A helical minibinder against a bacterial DUF4298 domain-containing protein

Target sequence: MEQIERIRHMEELLDETEKVVQDLSVAIERYEKIKDKINELVSYYESPLWMEDYRDDEKGKLPKNLKRGVLSEDAVYNLLSELKNIEDKIGII

Starting binder sequence: SAREQEIRILESILANLTPQFYRVVEVRRGMRHELGSAPEALDEALLELGGQMTAIRKRIAELKAAA

Folding the sequences together gives this model.
């Protein structure tokens, strides 16, 4: 009885662990697939171009209907901070 | 090789500049959040640091493409 209960419990833990491992594997694969695009976004943010575009937006030089969340003060910074935190947690870097 | 060594040196310099860039970003963001504005000198610092980092990235890419 104790042996059977132990085995059932450990089988449940195995199943839960397998599901989490699969989900992480899929997420990591997707991340790796777009990493060059992420790096391009980072390079833009860390370049003079981002600040030049940001200042032109402040001056009203950009079309009003242009989606430009990438030029908000916080959007790219917050996203990269979240990404850095995730990368640190799982040792990707 | 000399090319590989130059790449490692450039990557080390980039890694040193990157935290400096973000420290300026953080100060600028903090001042804009708290005071509504930040000195243009911070914009100029970001332009200069970003320019240096961009030039280094370009050189690294050129060296890697030559391999």

The site on the target is largely helical. It offers aromatic and nonpolar side chains (Tyr45, Pro48, Trp50, Met51, Tyr54, Tyr77) among charged ones (Glu46, Arg55, Glu58, Glu73, Asp74). The 67-residue binder meets it with helix 1, around positions 21 to 33, and helix 2. All mutations are in the binder. Structures and effects on binding are computed estimates, untested by experiment.

1. R29K/R57F is predicted to be strongly deleterious relative to the starting design. Binder Arg29 forms a salt bridge with target Asp74 and rests on Tyr77, while binder Arg57 pairs with target Glu46. The mutant cannot be placed reliably. Lysine keeps the charge but lacks arginine's flat guanidinium group, and phenylalanine cannot form an ion pair, so either change may be responsible.

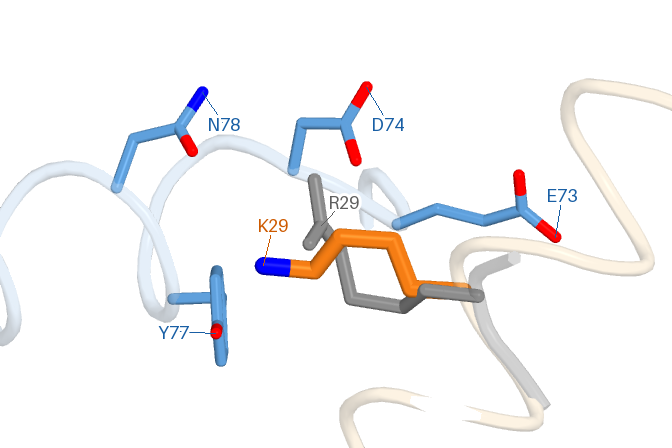
R29K, overlaid on the earlier pose, near target Glu73, Asp74 and Tyr77, with the old side chain gray, the new one orange and target residues blue. The close-ups each come from a single predicted structure, whose polar contacts are dashed; the text follows the consensus of the predictions, so the two can differ.

2. E26R/R29Y is inferior to the starting design by the score. Binder Arg26 preserves a hydrogen bond to target Tyr77 but loses the packing that glutamate provides. Binder Tyr29 lies against target Glu73 and Asp74 and hydrogen-bonds to the latter, apparently a poor exchange for a salt bridge and contact with Tyr77.

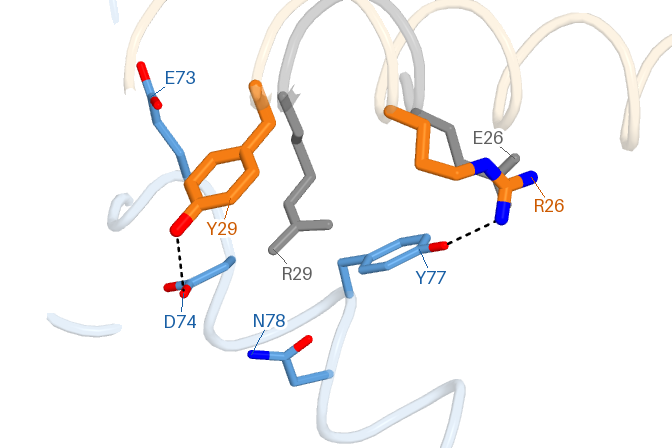
R29Y and E26R beside target Glu73, Asp74 and Tyr77.

3. E26W/L46F is predicted to be beneficial and becomes the best design so far. Binder Leu46 only grazes target Met51, whereas phenylalanine fits against both Met51 and Trp50. An aromatic ring suits a sulfur-containing chain and an indole, which makes this the likelier source of the gain. Binder Trp26 gives up the hydrogen bond to target Tyr77 and scarcely reaches that ring.

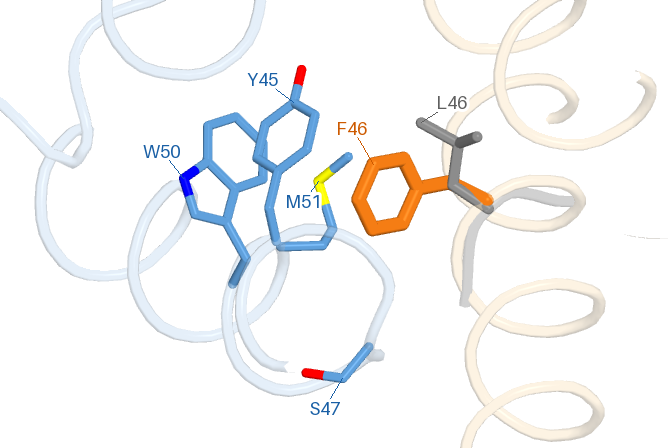
L46F beside target Trp50 and Met51.

4. D43E/M53G is expected to be a much weaker binder and yields no dependable model of the complex. In the best design so far, binder Asp43 touches target Met51 and pairs with Arg55, and binder Met53 leans on target Glu46. Glycine removes that side chain and may loosen helix 2, although the longer acid at 43 could also contribute.

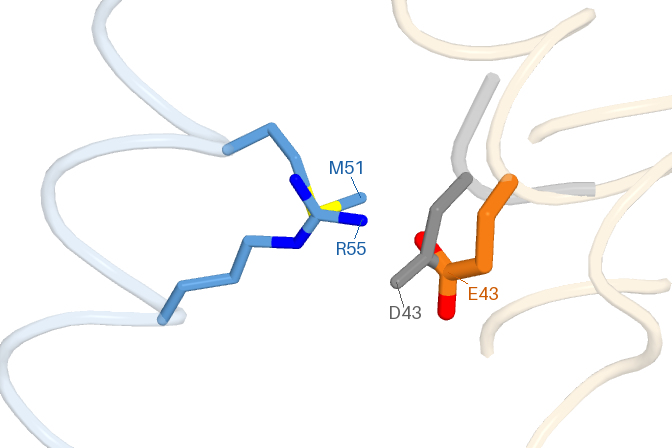
D43E, overlaid on the earlier pose, near target Met51 and Arg55.

5. R32Y/F46L is predicted to be deleterious. Binder Arg32 hydrogen-bonds to target Tyr54 and bridges to Glu58 and Glu73; tyrosine merely lies against Glu73. The return to leucine at 46 keeps contact with target Met51 but forfeits Trp50, and binder Arg57 loses touch with target Ser43. The result is consistent with a benefit from Phe46, without isolating it.

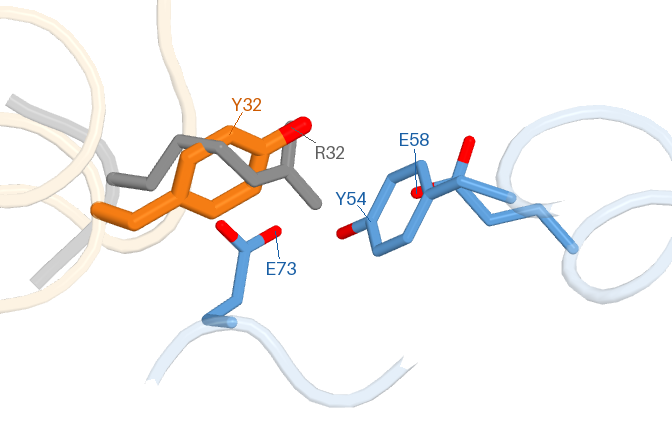
R32Y among target Tyr54, Glu58 and Glu73.

6. F21M/E40L is far inferior by the score, and its placement is uncertain. It replaces the rigid ring of binder Phe21, which sits against target Glu46, with a flexible chain. It also removes the charge through which binder Glu40 pairs with target Arg55, a plausible cost because leucine offers arginine no polar partner.

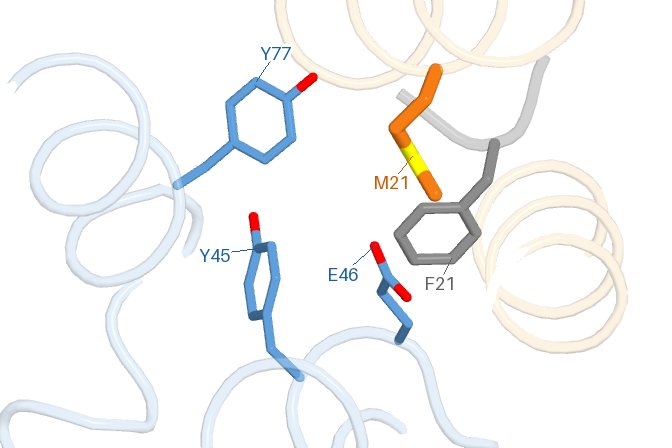
F21M near target Tyr45, Glu46 and Tyr77.

7. R28H/F46Y/G50N is predicted to be strongly deleterious. Binder Arg28 lies along target Met51 and pairs with Glu73, a reach that histidine lacks. Tyrosine adds a hydroxyl to the ring serving target Trp50 and Met51. Binder Gly50 just brushes target Glu46, Ser47 and Pro48, where asparagine may be crowded. With no trustworthy pose, these explanations remain conjectures.

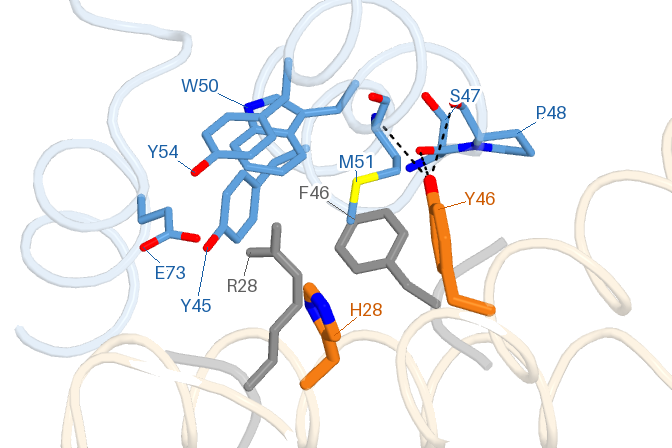
F46Y and R28H near target Trp50, Met51, Tyr54 and Glu73.

8. R32M/L47I is expected to be a stronger binder, and both mutations are carried forward. Binder Met32 rests against target Glu73, abandoning arginine's two salt bridges and its hydrogen bond to Tyr54. Binder Ile47 covers target Pro48 and Met51 as leucine does, while binder Asp43 loses some packing with target Arg55. The contacts do not explain the gain, but they show that the polar network at 32 is dispensable here.

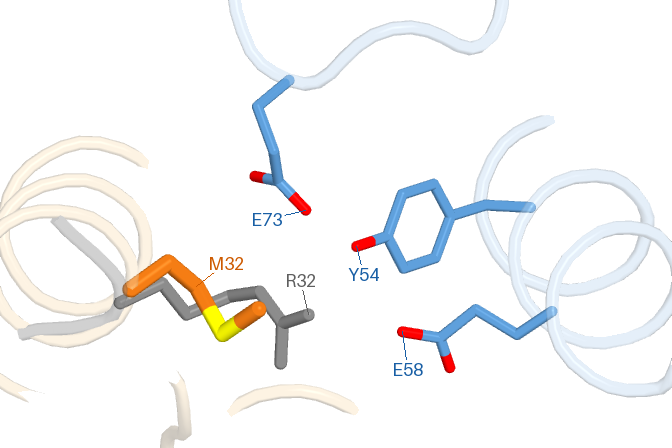
R32M among target Tyr54, Glu58 and Glu73.

9. F21L/R28W/F46Y is predicted to be neutral and is not kept. Binder Leu21 still touches target Glu46. Binder Trp28 trades the salt bridge to target Glu73 for broad contact with Trp50, Met51, Tyr54 and Glu73. Binder Tyr46 retains the ring's packing and adds a hydrogen bond to the backbone of target Tyr45. Binder Asp43 and Arg57 also gain contacts with target Arg55 and Ser43, respectively. Gains and losses may cancel, and tyrosine at 46 seems unlikely to explain mutant 7 by itself.

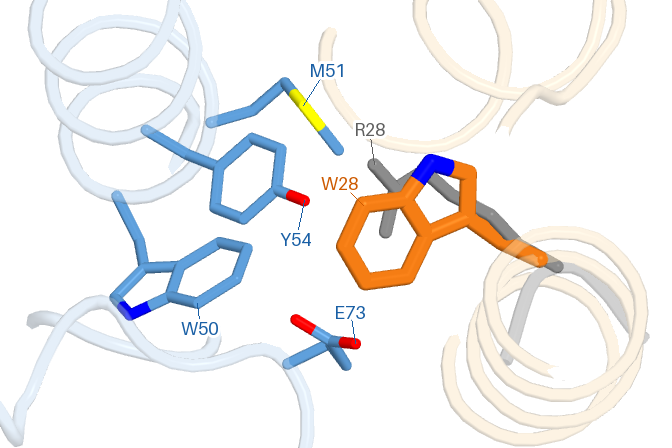
R28W against target Trp50, Met51, Tyr54 and Glu73.

10. By the score, F46Q/G51W is inferior to the best design so far. Binder Gln46 reaches target Met51 but not Trp50, again suggesting the value of a ring. Binder Trp51 settles on target Pro48, which glycine hardly meets, but binder Ile47 loses that same partner. A new contact between binder Phe21 and target Tyr45 does not make up the difference.

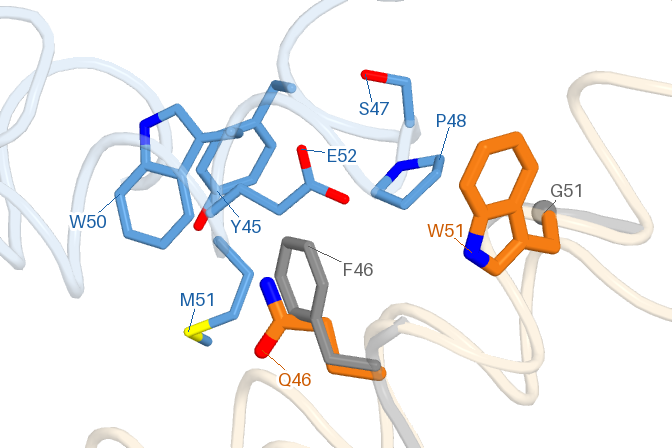
F46Q and G51W near target Pro48, Trp50 and Met51.

11. V25A/R28M is expected to bind much more weakly, and no reliable arrangement emerges. Alanine shortens the nonpolar side chain with which binder Val25 meets target Tyr77, and methionine at 28 cannot pair with target Glu73. Mutant 9 tolerates losing that salt bridge, though with a large ring in its place, so the lost charge may be only part of the cause.

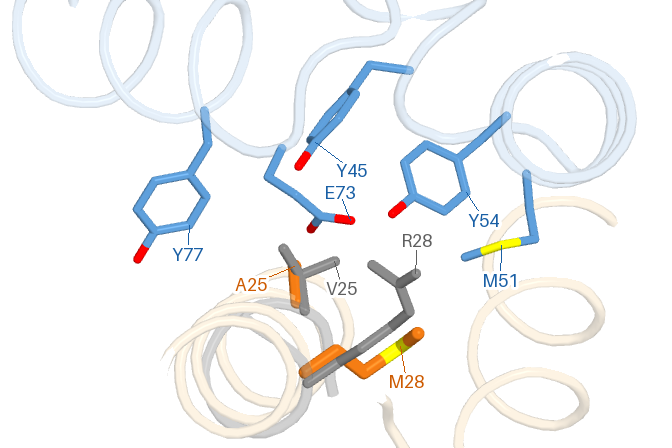
R28M and V25A, overlaid on the earlier pose, near target Met51, Glu73 and Tyr77.

12. Y22E/D43F/G50M is predicted to be strongly deleterious and has no well-defined pose. Binder Tyr22 lies against target Tyr45 and Glu46 and hydrogen-bonds to the latter, so glutamate would remove a ring and bring like charges together. Phenylalanine replaces the acid beside target Met51, and methionine adds bulk at 50, close to target Pro48. Their shares cannot be separated.

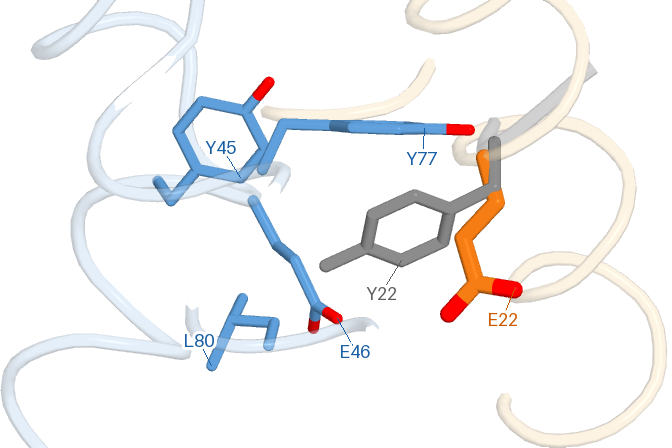
Y22E, overlaid on the earlier pose, near target Tyr45 and Glu46.

13. P19D/D43Y/R57K is superior by the score and becomes the best design so far. Binder Tyr43 contacts both target Met51 and Arg55, where aspartate reaches only Met51; a ring can suit both methionine and a positive charge. Binder Lys57 keeps the salt bridge to target Glu46, and binder Arg28 gains contact with target Tyr54. Position 19 has no persistent target contact before or after. Tyr43 is a plausible contributor, which suggests that the other mutations, or the missing hydroxyl, hurt mutant 12.

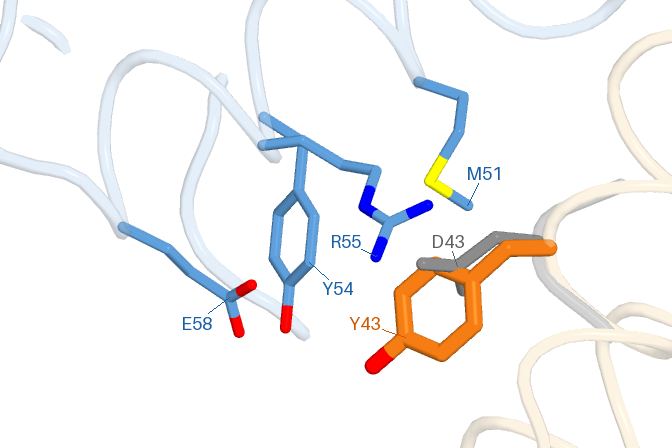
D43Y near target Met51, Tyr54 and Arg55.

14. R29N/G50Y/G51I is expected to be a far weaker binder. The pose shifts, with binder Tyr50 against target Ser47 and Pro48 and binder Ile51 making no lasting contact. Binder Asn29 touches target Tyr54 and Glu73 but loses arginine's bridge to Asp74, hydrogen bond to the Glu73 backbone and contact with Tyr77. Binder Val25 moves from target Tyr77 to Trp50, and binder Tyr22 picks up Tyr77. Binder Arg28 leaves target Glu73 and Tyr54 for the like charge of Arg55. Bulk at 50 may be forcing this rearrangement.

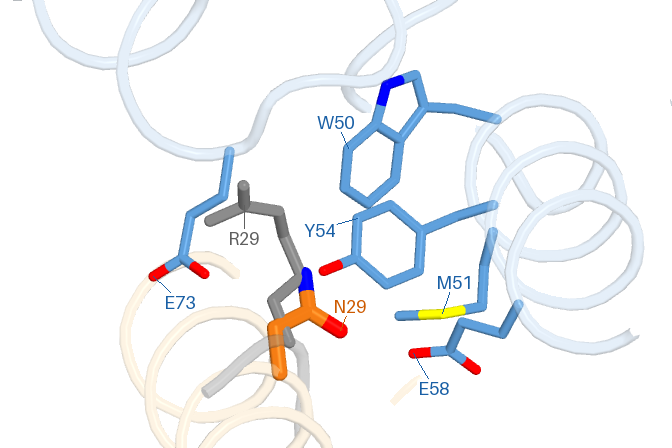
R29N, with the old binder overlaid on the new pose, near target Tyr54 and Glu73.

15. R29I/H33I/E40D is predicted to be strongly deleterious. Binder Ile29 touches target Glu73, Asp74 and Tyr77 but offers no charge or side-chain hydrogen bond, and binder Ile33 loses histidine's hydrogen bond to Asp74. Binder Asp40 still pairs with target Arg55, and binder Tyr22 gains contact with target Tyr77. The likely cost is stripping target Asp74 of both polar partners.

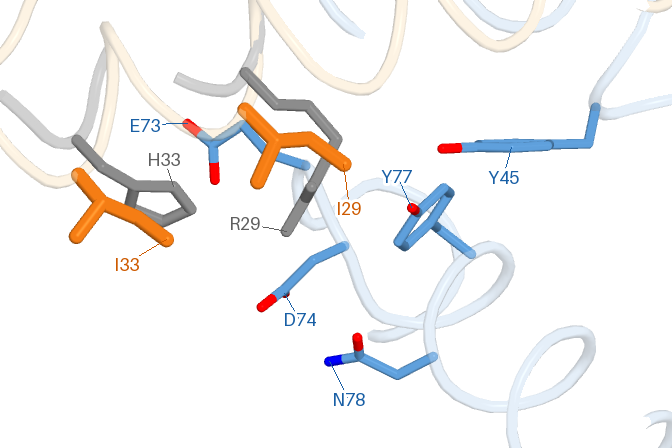
R29I and H33I near target Glu73, Asp74 and Tyr77.

16. M32N/G50L is far inferior by the score and cannot be positioned with confidence. Asparagine shortens the binder side chain that rests on target Glu73, and leucine adds bulk facing target Glu46, Ser47 and Pro48. Every replacement of binder Gly50 accompanies a large predicted loss, suggesting little room there, although none is tested alone.

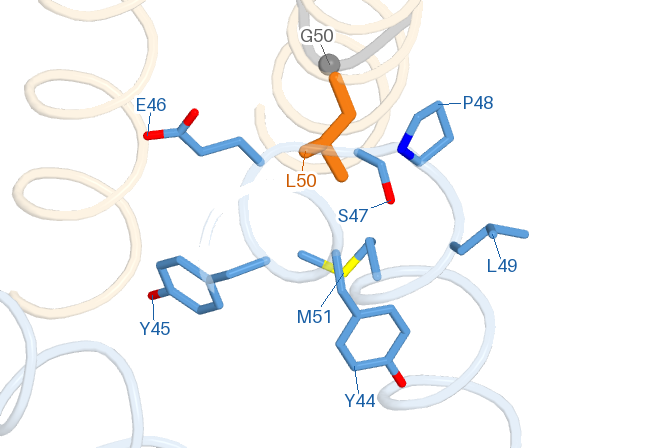
G50L, overlaid on the earlier pose, near target Glu46, Ser47 and Pro48.

The best design overall is mutant 13, which differs from the start by P19D/E26W/R32M/D43Y/L46F/L47I/R57K. It is predicted to be a much stronger binder, and its interface is modeled with confidence.

Final binder sequence: SAREQEIRILESILANLTDQFYRVVWVRRGMMHELGSAPEALYEAFIELGGQMTAIKKRIAELKAAA

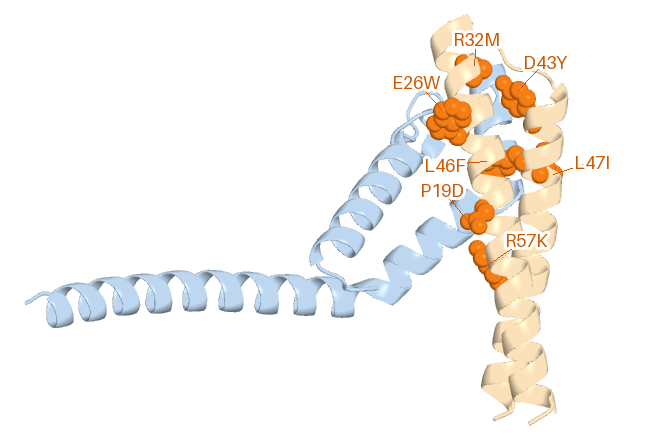
The final complex, with the target pale blue, the binder pale orange and side chains that differ from the start as orange spheres.

The predictions favor a nonpolar and aromatic cover for target Pro48, Trp50 and Met51: a ring at binder position 46, a branched chain at 47, and tyrosine at 43, which also meets target Arg55. On helix 1, binder Val25 rests on target Tyr77 and Met32 on Glu73. Binder Phe21, Tyr22 and Met53 surround target Glu46, with leucine apparently tolerated at 21.

Around this packing, the predictions favor complementary polar groups: binder Arg29 and His33 for target Asp74, a positive charge at 57 for target Glu46, and an acid at 40 for target Arg55. Binder Arg28 serves target Glu73, Met51 and Tyr54, though tryptophan may substitute. The changes to avoid, all inferred from combined mutations, are replacing binder Arg29, enlarging Gly50 or Gly51, removing the ring at 46, trimming Val25 or Met53, and placing an acid at 22.